Changing a nanobody against a bacterial DUF4258 domain-containing protein

Target, a bacterial DUF4258 domain-containing protein (possibly one domain of it): MWDVTDKWGNRIELTDERWQHIIEYHWELRHSLDKVLSTVRTGRRKQSLMDPHKYTYYKDFEGLPHNYTRIVVIVKLIRNNFIITAYPIRKRR

Starting nanobody (VHH): QVQLQESGGGLVQPGGSLRLSCAASGSPVSIMFMGWYRQPPGKQREWVATITRKGRIYYADSVKGRFAISRDNAKNTVYLQMNDLKPEDTAVYYCNAFLNLRDSWGQGTQVTVSS

Folding the sequences together gives this model.
Amino acid sequence: MWDVTDKWGNRIELTDERWQHIIEYHWELRHSLDKVLSTVRTGRRKQSLMDPHKYTYYKDFEGLPHNYTRIVVIVKLIRNNFIITAYPIRKRR
Amino acid sequence: QVQLQESGGGLVQPGGSLRLSCAASGSPVSIMFMGWYRQPPGKQREWVATITRKGRIYYADSVKGRFAISRDNAKNTVYLQMNDLKPEDTAVYYCNAFLNLRDSWGQGTQVTVSS
């Protein structure tokens, strides 16, 4: 179980079972838990147009595998704030 | 806590095949991320293949289409079928178990691809 507080004061949780689910589908993140949490803590944020409780956090990193440059973390901000998923991307341009 | 024992390494000609086995004890292979890594001569250990807890399979690009990872839960064993072997595949192959931010390693088995 992990908790992080974002720049807006929201306390956001990640359970062990959720982390195992994330790396089940995004194996390349298996050693990047600290970067996932850092993305929520200090990254930029966008609100979903389709679900106003859903936010995309993102932050750029050096040294990600497979030429990835950015970690994206999807968060649900409701009564019990939690990380839904995380994945790396390659930023073009 | 989990113990891993590799077997099946050896000397093989280019284009040949070899099957590695990793017997696990102390924990079921079905609840861990099981995988294979290799260390070529003079190089750092590199990831090869993983089978996840739910049976999802991932391969490094260099082995995709030639290697196949599989799991037998009843025997608590993971396999790496290696086909169309190349001299670049020469390495010590390590079994890996990953769970809860922890890696466990076997002792390694040597694979040599040489004419």

The site was a mostly helical patch around target Ile23, Glu24, Tyr25, Trp27 and Arg30, extending to target His31 and Leu33. The nanobody's CDR2 lay against target Glu24, Tyr25 and Trp27, while its Phe33 (CDR1) and Phe98 (CDR3) both rested on target Ile23 and Trp27. From the framework, Trp47 met target Trp27 and Tyr37 hydrogen-bonded to target Arg30.

Numbering is sequential along each chain and follows no antibody scheme. Below, residues belong to the binder unless marked as the target's. All structures and outcomes were computed from models of the interface, and none was measured.

1. R56K+L99V+L101F was predicted to bind more weakly than the starting design, which remained the current lead. In CDR3, Phe101 kept the leucine's contact with target Leu33 and also reached target Trp2 and Trp19, while position 99 still only grazed target Gln20. In CDR2, Lys56 gave up the arginine's packing against target Glu24 and Tyr25, a loss that may have outweighed the new aromatic contacts.

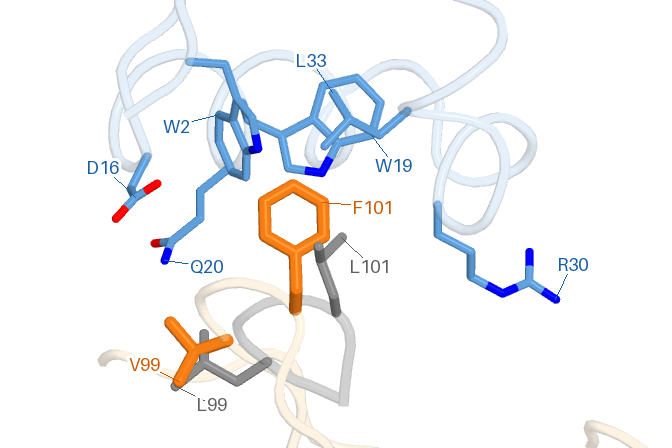
L101F and L99V near target Trp2, Trp19, Gln20 and Leu33, with old side chains gray, new ones orange and target residues blue. Throughout, dashed lines are the polar contacts of just the one model drawn; the text goes by what most predictions agree on, which may be fewer bonds.

2. F33I+T52L+Y58G came out far behind in the prediction. No reliable complex emerged, so only the old contacts offered clues. In CDR2, leucine could not replace the hydrogen bond from Thr52 to target Glu24. Glycine removed the side chain of Tyr58, which had lain on target Trp27 and bonded to the backbone of target Glu24 and Tyr25.

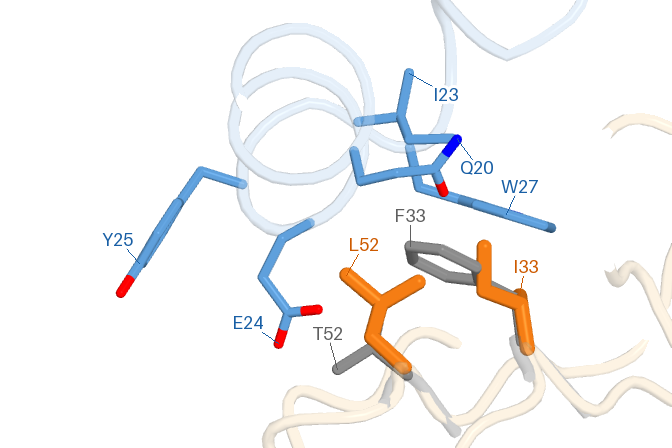
F33I and T52L, laid onto the current lead's pose, near target Ile23, Glu24 and Trp27.

3. T52S+K54G+Y58H, all in CDR2, was predicted to bind much more weakly, and its placement was uncertain. Thr52 and Lys54 had both packed against target Glu24. Serine kept a hydroxyl and histidine a ring, but three smaller residues may have left too little to hold the loop against the helix.

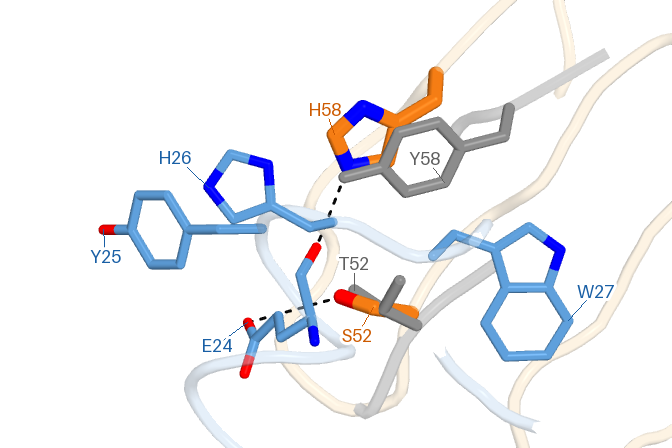
Y58H and T52S beside target Glu24, Tyr25 and Trp27.

4. The prediction put T50H+G55E+Y58K+F98Y behind the current lead. Tyr98 kept the phenylalanine's packing and added a hydrogen bond to the backbone of target Arg30. Leu101 also reached target Trp19, and Asp103 in CDR3 bonded to target His31. CDR2 probably bore the cost: His50 lost the threonine's hydrogen bond to target Trp27, Lys58 made no lasting contact, and Glu55 merely brushed target Glu24. Trp47 came off target Trp27 too.

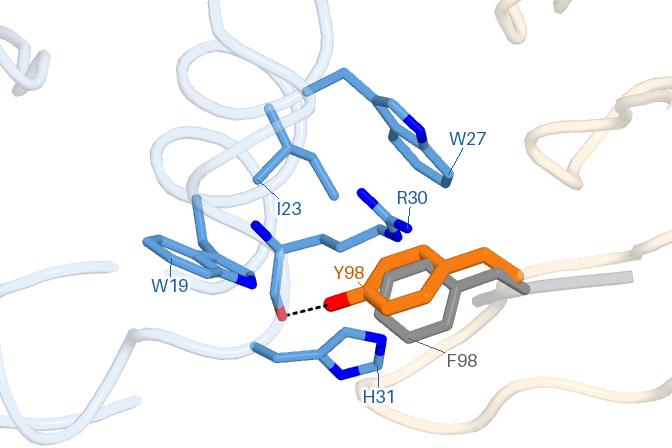
F98Y among target Ile23, Trp27, Arg30 and His31.

5. With F33L+F98V+N100M+L101M, predicted binding was much weaker, and the nanobody could not be placed reliably. Phe98 had spanned target Ile23, Trp27, Arg30 and His31, sharing the first two with Phe33. Shrinking both rings at once may have hollowed out the middle of the interface.

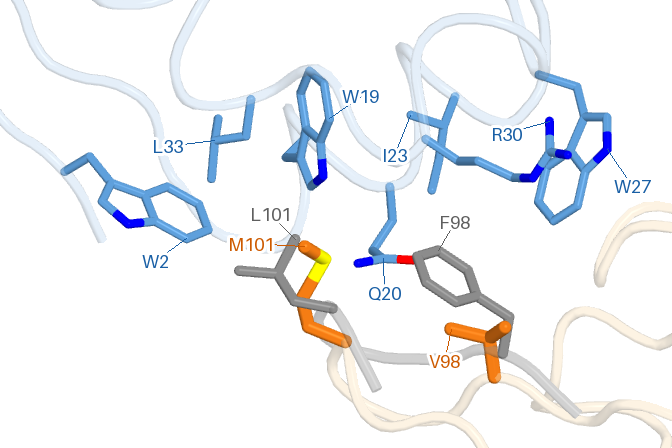
L101M and F98V, overlaid on the current lead's pose, near target Trp19, Ile23, Arg30 and Leu33.

6. F33Q+Y58V+D103E fell far behind in the prediction and gave no dependable structure. Polar glutamine plausibly suited target Ile23 and Trp27 less well than Phe33 had, and valine lacked both the ring and the hydroxyl of Tyr58. Asp103 had only skimmed target His31.

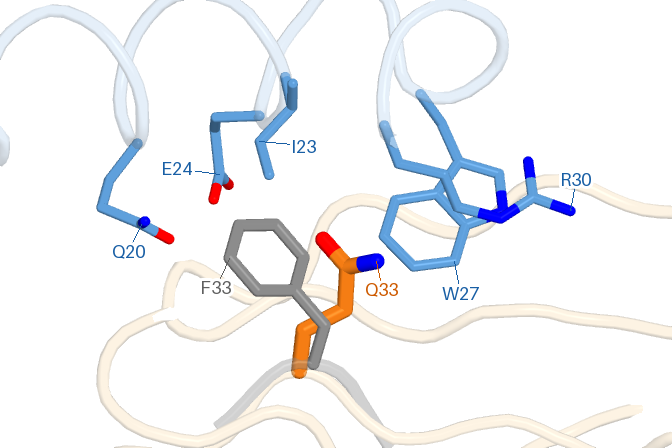
F33Q, set on the current lead's pose, beside target Ile23, Glu24 and Trp27.

7. Much weaker binding was predicted for T50L+R53N+R56I+D103R, whose position on the target was unresolved. Leucine could not make Thr50's hydrogen bond to target Trp27. Removing Arg53 and Arg56 also took two positive charges from the neighbourhood of the acidic target Glu24, which may have added to the loss.

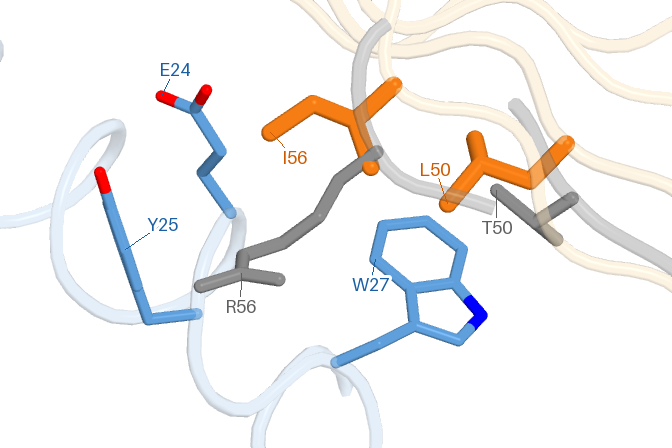
R56I and T50L with target Glu24, Tyr25 and Trp27.

8. F33Y+R56K+N100S came out behind in the prediction. Tyr33 kept the ring's packing and added hydrogen bonds to target Gln20, Leu101 gained target Trp19, and position 100 stayed peripheral. As in design 1, Lys56 barely reached target Glu24 and left target Tyr25. Both designs gained contacts elsewhere, which pointed to R56K as the cost without isolating it.

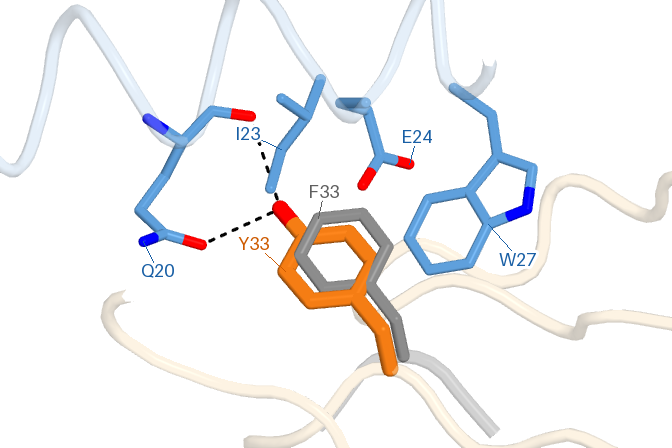
F33Y next to target Gln20, Ile23, Glu24 and Trp27.

9. T52D+K54Y+G55R was predicted to bind far more weakly, with no trustworthy arrangement of the two chains. All three positions had lain by target Glu24. Aspartate at 52 replaced a hydrogen-bonding hydroxyl with a negative charge, which probably repelled that glutamate.

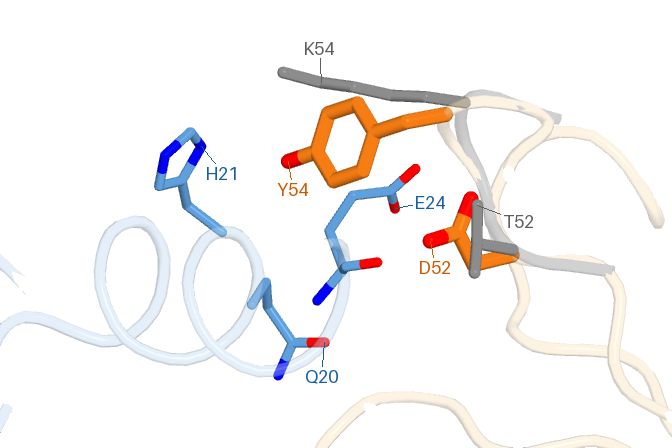
K54Y and T52D, laid onto the current lead's pose, near target Gln20, His21 and Glu24.

10. The prediction left F33S+Y58R+D103G far behind and did not settle on a complex. Phe33 and Tyr58 had both leaned on target Trp27. A small polar serine and a flexible charged arginine were likely poor substitutes for those two rings.

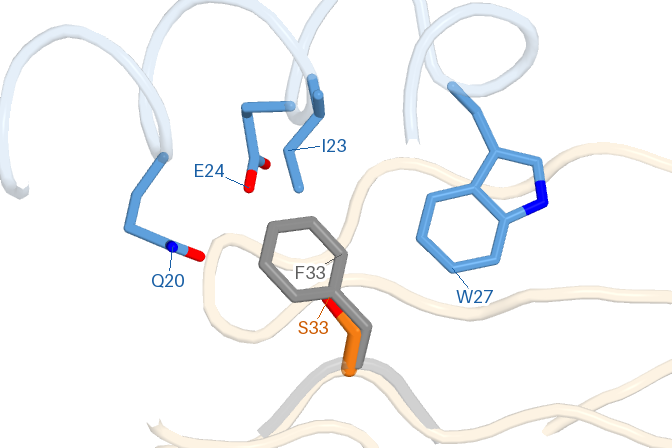
F33S, overlaid on the current lead's pose, by target Ile23, Glu24 and Trp27.

11. M32L+F33L+K54L was predicted to bind much more tightly and became the current lead. Binder Leu33 kept target Trp27 and traded target Ile23 and Glu24 for Arg30. Leu54 retained the lysine's packing and backbone hydrogen bond with target Glu24, neither of which requires a charge. Position 32 in CDR1 still made no stable contact. Leu101 gained target Trp19 and Asp103 bonded to target His31, while Thr50 and Tyr58 lost their hydrogen bonds. These mixed shifts did not explain the size of the gain. F33L had also been in design 5, so the accompanying changes evidently mattered.

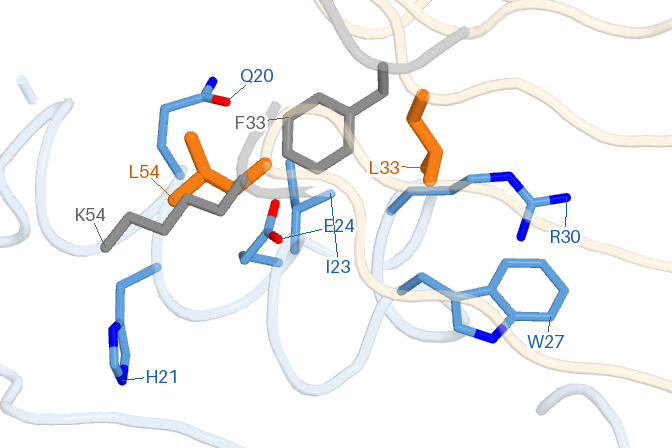
F33L and K54L with target Ile23, Glu24, Trp27 and Arg30.

12. L33I+L54Y+D103Q came out far behind the new lead in the prediction, without a reliable placement. Isoleucine branches closer to the backbone than leucine and may have fitted poorly against target Trp27 and Arg30. The bulkier Tyr54 by target Glu24, or disruption of Asp103's bond to target His31, could equally have been responsible.

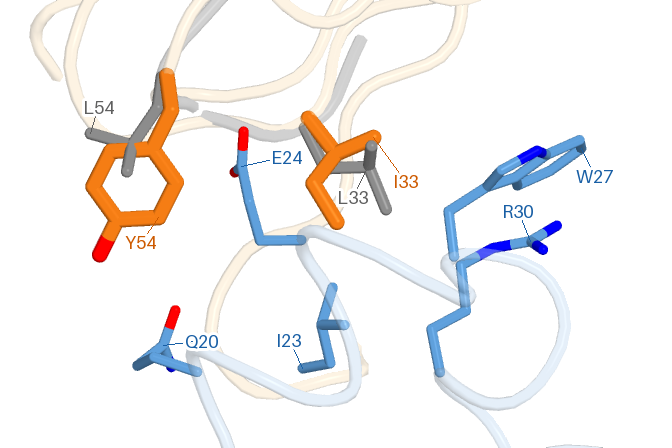
L33I and L54Y, set on the current lead's pose, near target Glu24, Trp27 and Arg30.

13. P28V+M34T+R53K+F98Y came out ahead in the prediction, and all four changes were carried into the current lead. Tyr98 kept the phenylalanine's contacts with target Arg30 and His31, reached target Ile23 and, as in design 4, hydrogen-bonded to the backbone of target Arg30. Lys53 preserved the arginine's backbone bond to target Glu24. Positions 28 and 34 made no steady contact, but their CDR1 neighbours gained some: Leu32 met target Gln20 and Ile23, and binder Leu33 added target Ile23. The new hydroxyl, the closer CDR1 packing or both may have helped.

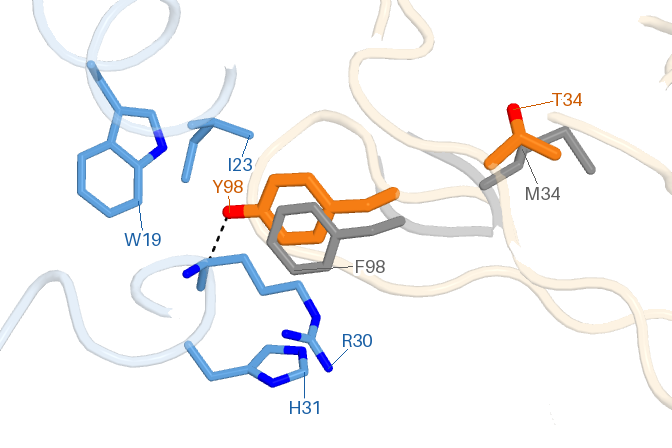
F98Y and M34T with target Trp19, Ile23, Arg30 and His31.

14. For T50V+L54Q+Y98E, predicted binding was much weaker and the complex was ill defined. Thr50 had touched target Trp27, and Leu54 target Glu24. The sharpest chemical change was at 98, where glutamate probably could not replace a ring spread across target Ile23, Arg30 and His31, despite the nearby positive charge.

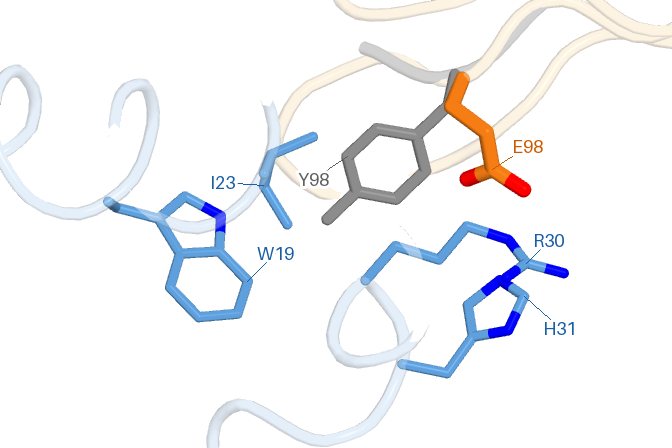
Y98E, laid onto the current lead's pose, among target Ile23, Arg30 and His31.

15. L54Y+R56I+Y98R trailed far behind in the prediction, with no clear binding geometry. Isoleucine could not form the salt bridge that Arg56 made with target Glu24 in the current lead. Arg98 removed the aromatic ring and may also have been repelled by target Arg30.

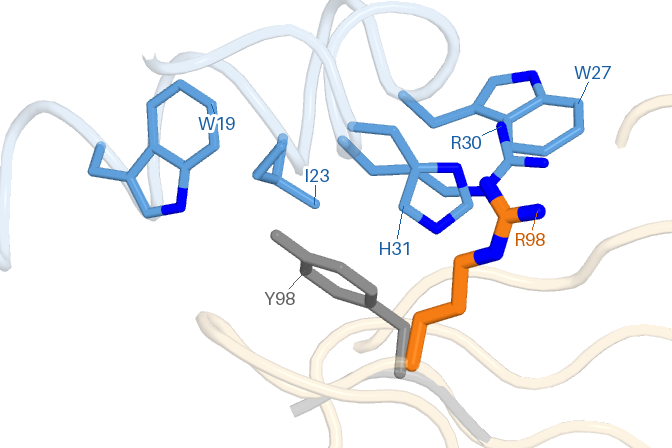
Y98R, overlaid on the current lead's pose, near target Ile23, Trp27, Arg30 and His31.

16. T50A+T52F+K53H+D103S was predicted to bind much more weakly and could not be positioned with confidence. Phenylalanine lacked Thr52's hydroxyl and may have crowded target Glu24. Alanine offered target Trp27 less surface, and serine may have been too short to keep Asp103's bond to target His31.

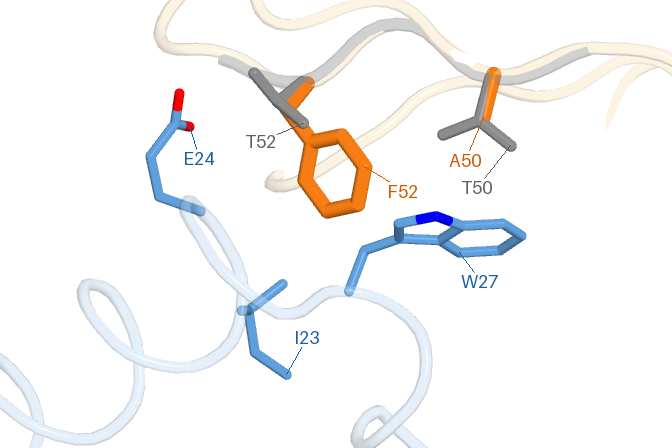
T52F and T50A, set on the current lead's pose, beside target Ile23, Glu24 and Trp27.

17. The prediction placed L32R+L33I+T52G+Y98F far behind, again without a dependable complex. The changes removed the hydroxyls available for bonding to target Glu24 and the backbone of target Arg30. They also replaced both CDR1 leucines resting on target Ile23, one with a charged residue. Any of these could have contributed.

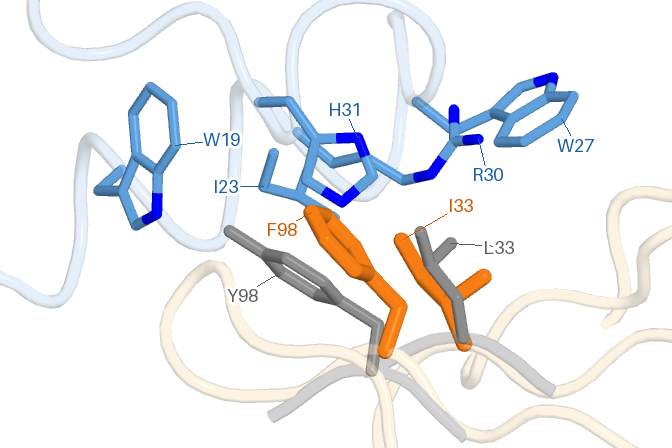
Y98F and L33I, laid onto the current lead's pose, near target Ile23, Trp27, Arg30 and His31.

Design 13 was the best overall. It carried P28V+M32L+F33L+M34T+R53K+K54L+F98Y, had a confidently modelled interface and was predicted to bind much more tightly than the start.

Final nanobody: QVQLQESGGGLVQPGGSLRLSCAASGSVVSILLTGWYRQPPGKQREWVATITKLGRIYYADSVKGRFAISRDNAKNTVYLQMNDLKPEDTAVYYCNAYLNLRDSWGQGTQVTVSS

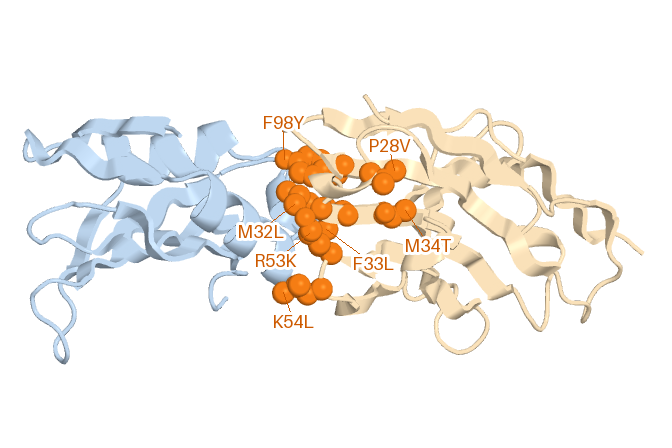
The whole final complex, with the target pale blue, the binder pale orange and side chains that differ from the start as orange spheres.

Every design combined several changes, so the preferences at single positions remained inferences. The predictions favored nonpolar and aromatic cover for target Ile23, Trp27 and Arg30, supplied by binder Leu32, Leu33, Trp47, Tyr58 and a ring at 98, where tyrosine could also bond to the target backbone. Thr50 and Tyr37 supported this patch. Around target Glu24, they favored the small hydrogen-bonding Thr52, the long, positive Arg56 and backbone bonds from 53 and 54, with leucine accepted at 54. In CDR3, Leu101 covered target Trp19 and Leu33, and Asp103 bonded to target His31.

The predictions disfavored every design that replaced Thr50, Thr52, Arg56, Tyr58 or Asp103. They also went against those with isoleucine, glutamine, serine or tyrosine at 33, glycine, glutamine or tyrosine at 54, or a non-aromatic residue at 98.